Side-chain changes in a nanobody against a YhcH/YjgK/YiaL family protein

The nanobody covers a largely nonpolar surface of strands and adjoining loops on a YhcH/YjgK/YiaL family protein from a Planctomycetota bacterium. All structures and binding effects described here are computed, and none is measured.

Target: MILSTLADAHRSAGLHPLFPTVFAWLAAPPALPDGRHALAGDQLAVIVESGVTLPRSAKRLESHRRFIDIQVAVAGGEVMDWAPLAGLAEHTPYHAERDVGFWHDPSNLASVQVRPGWFTIFWPEDAHRPGLHLGSDPAAYRKLVFKIAI

Starting nanobody: QVQLQESGGGLVQAGGSLRLSCTASGRPFSTLDFGWFRQAPGKDREFVAAILSSGSRLDNAGSVKGRFTISRDNAKNTVYLQMNSLKPEDTAVYYCAAWDFSWIIGYEVKFYWGQGTQVTVSS

Computed backbone of the complex, before any changes:
Amino acid sequence: MILSTLADAHRSAGLHPLFPTVFAWLAAPPALPDGRHALAGDQLAVIVESGVTLPRSAKRLESHRRFIDIQVAVAGGEVMDWAPLAGLAEHTPYHAERDVGFWHDPSNLASVQVRPGWFTIFWPEDAHRPGLHLGSDPAAYRKLVFKIAI
Amino acid sequence: QVQLQESGGGLVQAGGSLRLSCTASGRPFSTLDFGWFRQAPGKDREFVAAILSSGSRLDNAGSVKGRFTISRDNAKNTVYLQMNSLKPEDTAVYYCAAWDFSWIIGYEVKFYWGQGTQVTVSS
Repeated sequence: MILSTLADAHRSAGLHPLFPTVFAWLAAPPALPDGRHALAGDQLAVIVESGVTLPRSAKRLESHRRFIDIQVAVAGGEVMDWAPLAGLAEHTPYHAERDVGFWHDPSNLASVQVRPGWFTIFWPEDAHRPGLHLGSDPAAYRKLVFKIAI
Repeated sequence: QVQLQESGGGLVQAGGSLRLSCTASGRPFSTLDFGWFRQAPGKDREFVAAILSSGSRLDNAGSVKGRFTISRDNAKNTVYLQMNSLKPEDTAVYYCAAWDFSWIIGYEVKFYWGQGTQVTVSS
């Protein structure tokens, strides 16, 4: 799992052959409607997501098997929970078409604030719960979720 | 600056329906996103539903999915919350909120809030 700023994106660009393409795209992002947009066949997509934060009790830890996530905060902020996938108890079995599985919370997990202009990278081994309140109040956010094939 | 005014609250029996309205002024209505939020005494403010400038809708699936529908009428500068199958647990002050997103990465979102309208659901 990585948490960094777009100003320092060059430090992560060497971790996958398509990461330079993602960060170059972010230098001049086109205005796109919410939803999934293919950027390179089935190898790279971006999801434009507008949402409102929820309390932790309303969401579960999730993981992916086929894609790496780069999640970029465009507007507003969120909290994300993180835990290593190894040793988590399965809640919902992996769904291949959606590329998602859900997990019960471990006794300990990390939580990070993600502010506009920051990004996270989640590999398949990174269980995560995005879209959480910073405090007790709901807040609106827009983010870009890049899906990069393993 | 955005000004919001809620209306349509009141007392209703369980199983009943209400429609809340929120009128907006101060900025072009079609460029704004809107949401309904609620707060019961002694509880945190809870997200209920949102409708984006694109017309896309979001809801709080855990508490209200299937019972409450948000809509907007850009010609009337009005957002609605249709509340059906009301339960005593839906008793709260309901707030309308508006926001927008900048295309500049790094934008901090500001909510503009209405004063709220009371909904009371009796058993």

Numbering runs sequentially along each chain and follows no antibody scheme. At the start, the binder's framework residues F37 and F47 rest on target V52 and P138. CDR2 meets target G51, while CDR3 supplies most of the contacts, including backbone hydrogen bonds to target V74 and G76. Every change is made in the binder, on the best design so far.

1. I105M replaces a CDR3 isoleucine that lies against target L6 and V74. The variant comes out behind in the prediction. Methionine keeps only the V74 contact, and its flexible, unbranched chain may fit this nonpolar patch less snugly.

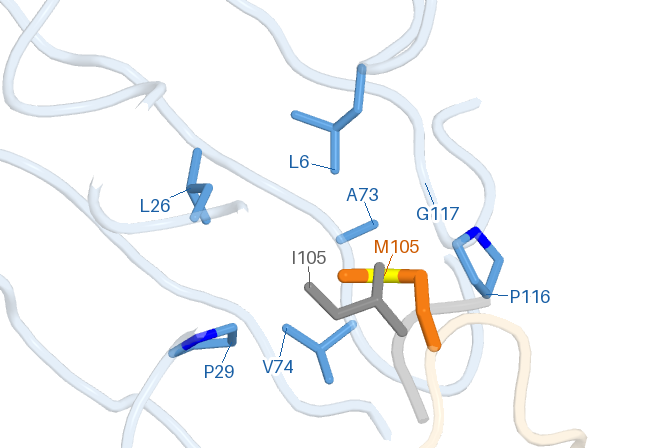
I105M near target L6 and V74, with the old side chain gray, the new one orange and target residues blue. Dashes in these pictures mark polar contacts in a single prediction; some don't hold up in repeat predictions, and the text doesn't count them.

2. G106S adds a side chain where the CDR3 backbone hydrogen-bonds to target V74. The predicted effect is negative. That bond survives, but binder Y107 loses its bond to target G76, and binder I105 trades target L6 for P116 and G117. Serine may disturb the loop while adding no packing of its own.

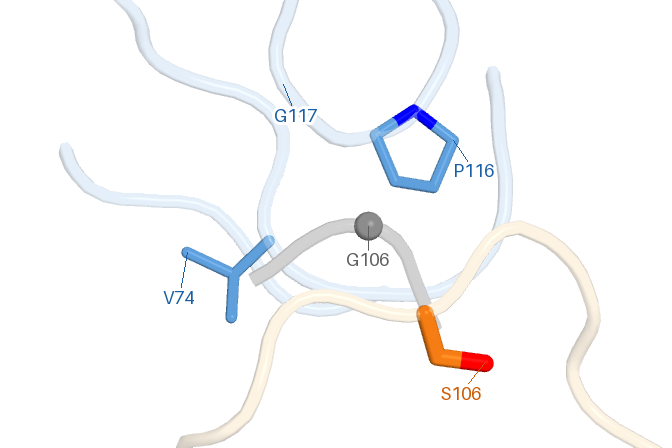
G106S beside target V74, P116 and G117.

3. S56R changes a CDR2 serine that has no lasting contact with the target. The result is a predicted gain, and R56 is carried forward. Arginine only grazes target D34, so a favorable charge near that aspartate is a plausible but tentative explanation.

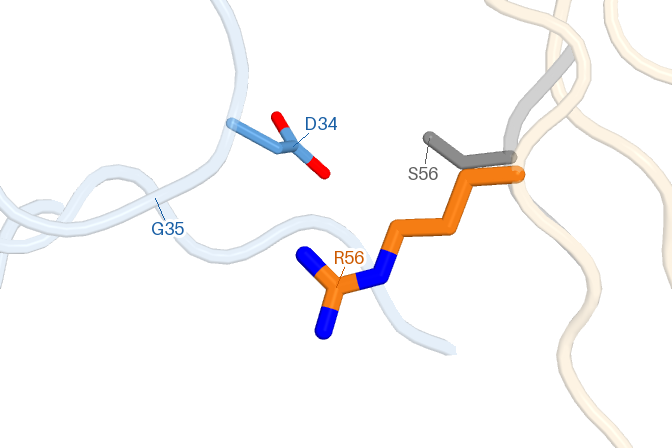
S56R with target D34 and G35.

4. A50V/W99L alters a CDR2 alanine that brushes target V52 and a CDR3 tryptophan that lies on target V52 and A140. By the model, this variant is far less likely to bind. It has no reliable placement on the target. Losing the broad indole ring could be responsible, but the two changes cannot be separated.

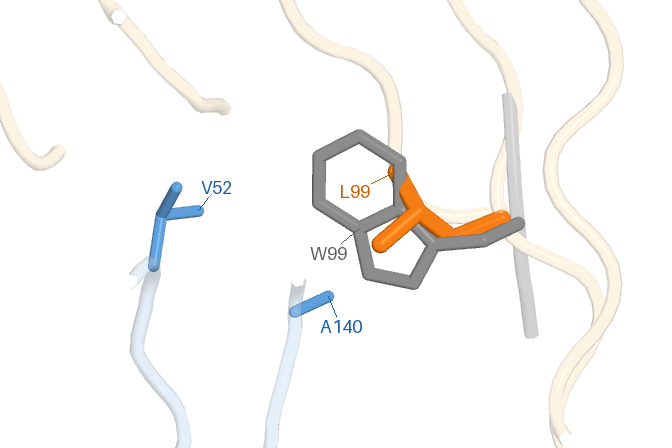
W99L near target V52 and A140, with the variant laid onto the earlier design's pose.

5. L58G/I104V shortens a CDR2 leucine resting on target G51 and a CDR3 isoleucine in faint contact with target V74. The pair brings a large predicted loss, and the model cannot settle on a binding position. Both changes remove nonpolar surface, and glycine may also loosen CDR2, but either could be the cause.

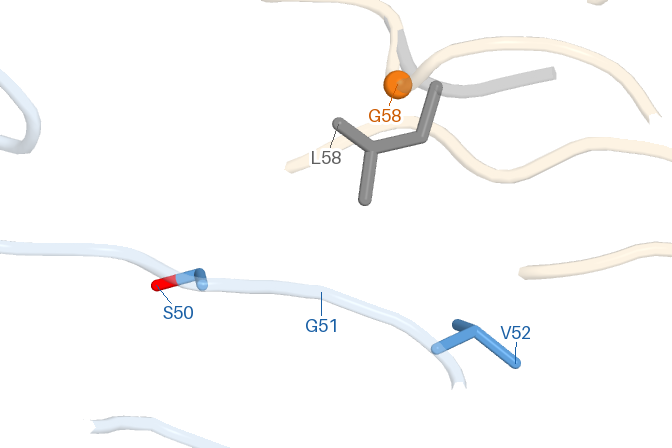
L58G near target S50, G51 and V52, with the variant laid onto the earlier design's pose.

6. L52R puts a charge in place of a CDR2 leucine that lightly touches target D34 and S50. It is predicted to be very harmful. No dependable complex emerges, which suggests that a long, charged side chain is hard to accommodate here despite the nearby aspartate.

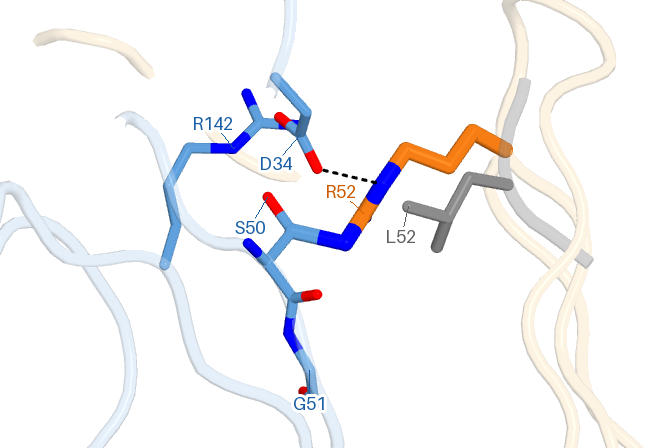
L52R among target D34, S50, G51 and R142.

7. R56E reverses the charge of the arginine that grazes target D34. The variant falls far behind in the prediction. Glutamate brings its carboxylate close to that of D34, so repulsion is the likely reason.

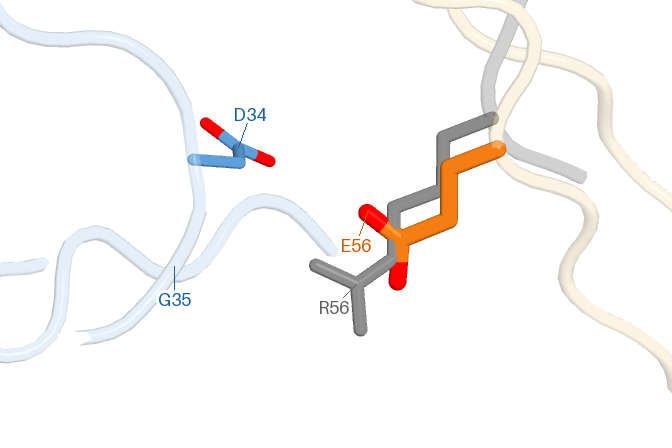
R56E beside target D34 and G35.

8. W99Y substitutes a smaller aromatic residue for the tryptophan on target V52 and A140. The predicted effect is strongly negative, and the binder's placement becomes uncertain. As the only change, it suggests that this nonpolar spot needs the size or shape of tryptophan, which would also fit the result for A50V/W99L.

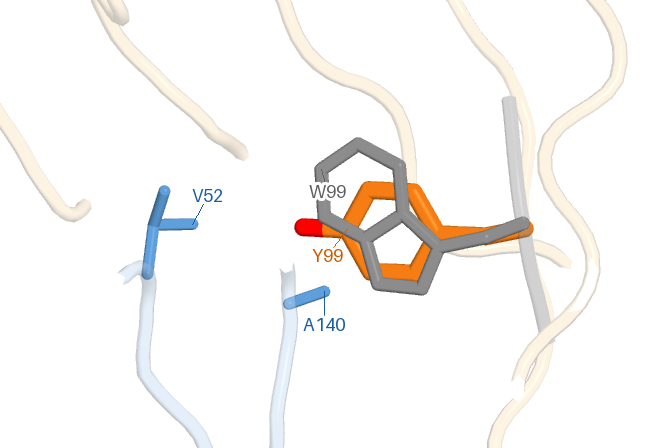
W99Y with target V52 and A140.

9. L52F exchanges the leucine at the edge of target D34 and S50 for an aromatic ring. The model finds this variant far more likely to bind, and F52 is kept alongside R56. Phenylalanine presses against target S50, binder F101 also gains contact with that serine, and binder R56 now hydrogen-bonds to its backbone. The ring probably fills space that leucine left open.

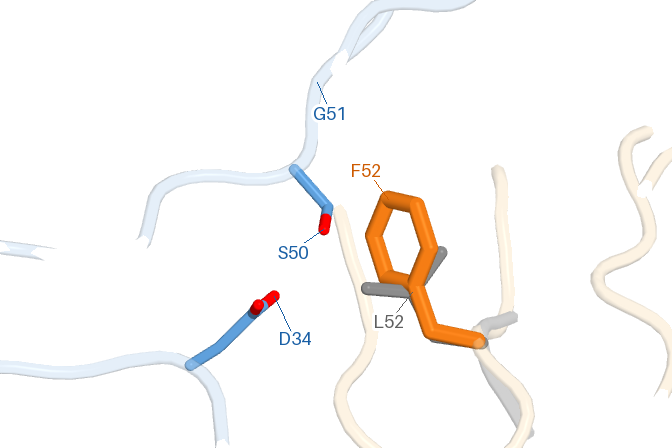
L52F with target D34, S50 and G51.

10. F52K replaces the ring on target S50 with lysine. This gives a predicted loss. Lysine lies against S50, hydrogen-bonds to its backbone and forms a salt bridge with target D34, while binder R56 loses those same two polar interactions. Lysine thus seems to duplicate what arginine supplied, at the cost of the ring's packing.

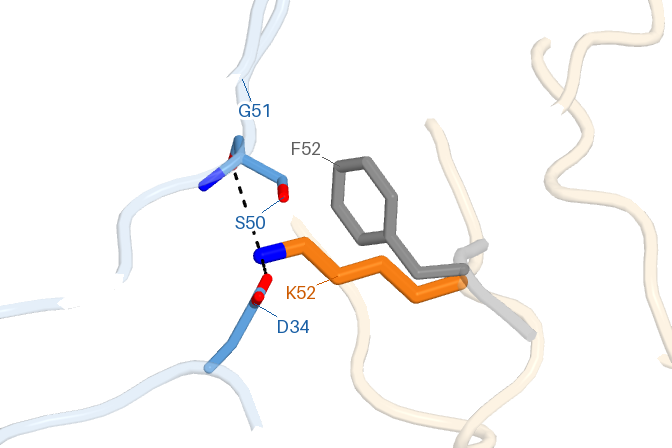
F52K with target D34, S50 and G51.

11. Y107T/F111M removes two CDR3 rings. The tyrosine touches target A75 and bonds through its backbone to target V74 and G76, while the phenylalanine covers target A139 and A140. The variant comes out ahead in the prediction, and both changes join the best design so far. Threonine retains both backbone bonds but loses A75, and methionine touches only A140. These reduced contacts do not explain the gain, and neither change can be credited alone.

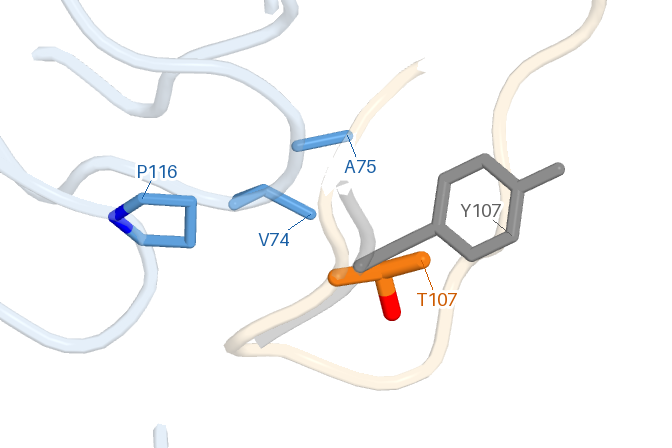
Y107T near target V74, A75 and P116.

12. L58N/I105W changes the leucine on target G51 and the isoleucine now touching target L6, P29 and V74. Together they are predicted to be very harmful. Tryptophan additionally reaches target L26 and V72, but asparagine holds no stable contact. Binder T107 loses its bond to target V74, and binder W103 loses contact with target R142. Lost packing at binder position 58, a loop displaced by tryptophan, or both could be responsible.

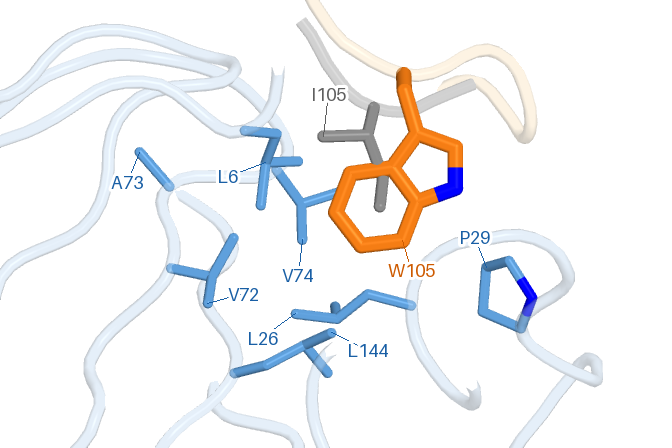
I105W among target L6, L26, P29, V72 and V74.

13. G106Y places a large side chain on the glycine whose backbone bonds to target V74. The change is predicted to be harmless but brings no gain. Tyrosine keeps that bond, adds one to the backbone of target L26, and lies against target L6, V74, P116 and G117. Meanwhile, binder I105 loses target L6 and binder W103 loses target R142. The new packing may offset a disturbance of the loop, as serine could not. Glycine stays.

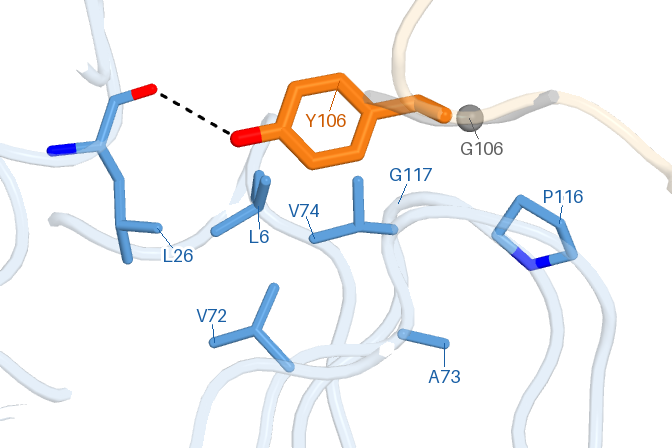
G106Y among target L6, L26, V74, P116 and G117.

14. F52Y/I104T adds a hydroxyl to the ring on target S50 and makes polar the isoleucine that skims target V74. A large predicted loss follows. The binder shifts, bringing its Y52 against target H95 and leaving its T104 without a regular partner. Binder F47, L58 and F101 lose target P138, G51 and S50, respectively. Added polarity at either position might disfavor the earlier arrangement.

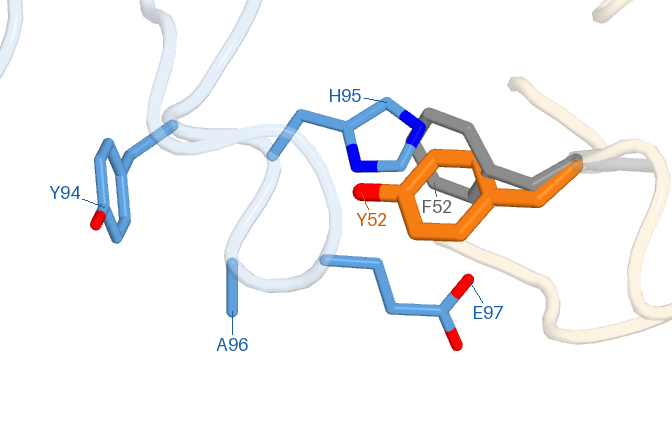
F52Y near target Y94, H95, A96 and E97, with the old binder laid onto the new pose.

15. R56T removes the arginine that forms a salt bridge with target D34 and a hydrogen bond to the backbone of target S50. The predicted effect is about neutral, and R56 remains. Threonine makes no persistent contact, so the arginine's bonds appear dispensable in this design, which has F52. Avoiding a negative charge here may matter more than supplying a positive one.

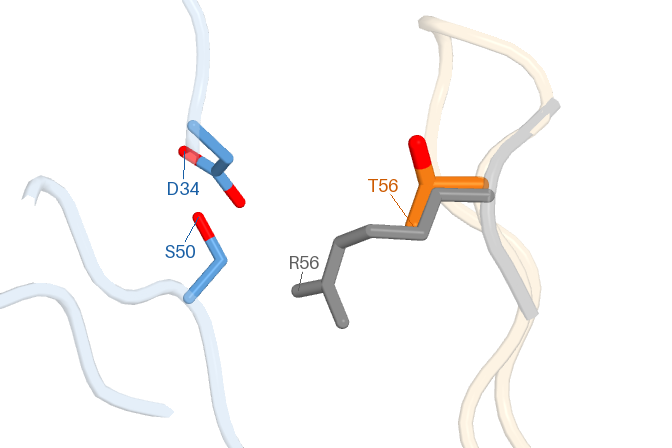
R56T with target D34 and S50.

16. T107V swaps a hydroxyl for a methyl group on the residue whose backbone bonds to target V74 and G76. The variant comes out level in the prediction, and threonine is retained. Valine keeps only the G76 bond, while binder R45 gains contact with target D137 and P138. The similar shapes of the two side chains may explain the tolerance.

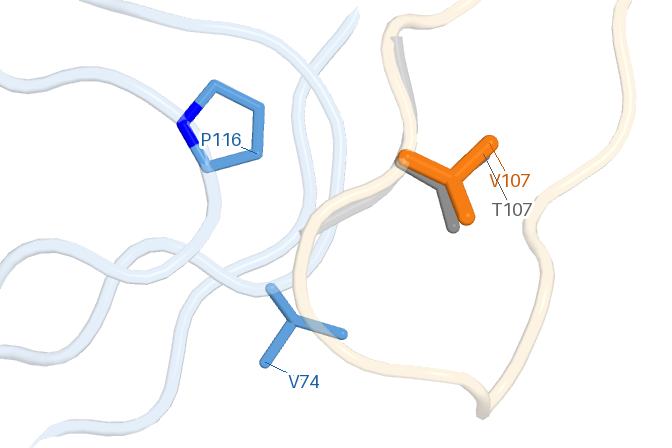
T107V near target V74 and P116.

The best design overall carries L52F/S56R/Y107T/F111M. It comes out far ahead of the starting nanobody in the prediction, and its interface is modelled with confidence.

Final nanobody: QVQLQESGGGLVQAGGSLRLSCTASGRPFSTLDFGWFRQAPGKDREFVAAIFSSGRRLDNAGSVKGRFTISRDNAKNTVYLQMNSLKPEDTAVYYCAAWDFSWIIGTEVKMYWGQGTQVTVSS

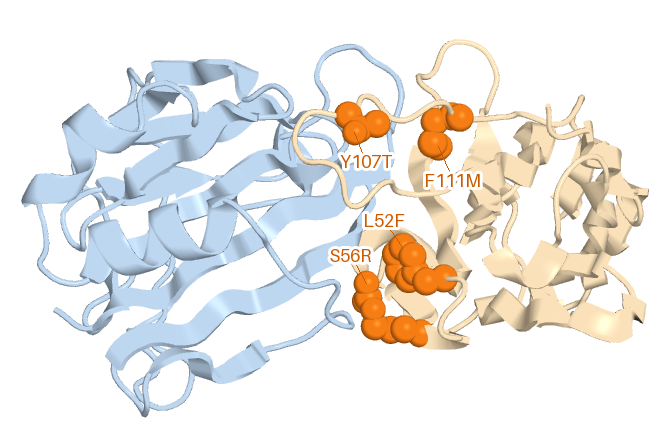
The final complex, with the target pale blue, the binder pale orange and side chains that differ from the start as orange spheres.

The predictions favor a binder that covers this target with well-fitted nonpolar side chains. The clearest preferences are tryptophan at binder position 99, over target V52 and A140, and phenylalanine at binder position 52, against target S50. Isoleucine is favored over methionine at binder position 105. Binder L58 and I104 seem worth keeping, although they were changed only in pairs. Binder F37, F47, F101 and W103 also pack at the final interface, and binder E108 forms a salt bridge with target R115, but none of these was varied.

Along target V74 to G76, the model pairs the CDR3 backbone with the target's. It accepts glycine or tyrosine at binder position 106 and threonine or valine at 107, with methionine at 111. Near target D34, binder position 56 can hold arginine or a neutral threonine. The predictions disfavor glutamate at that position, a positive charge at 52, a smaller side chain at 99 and serine at 106, and they do not reward added contacts for their own sake.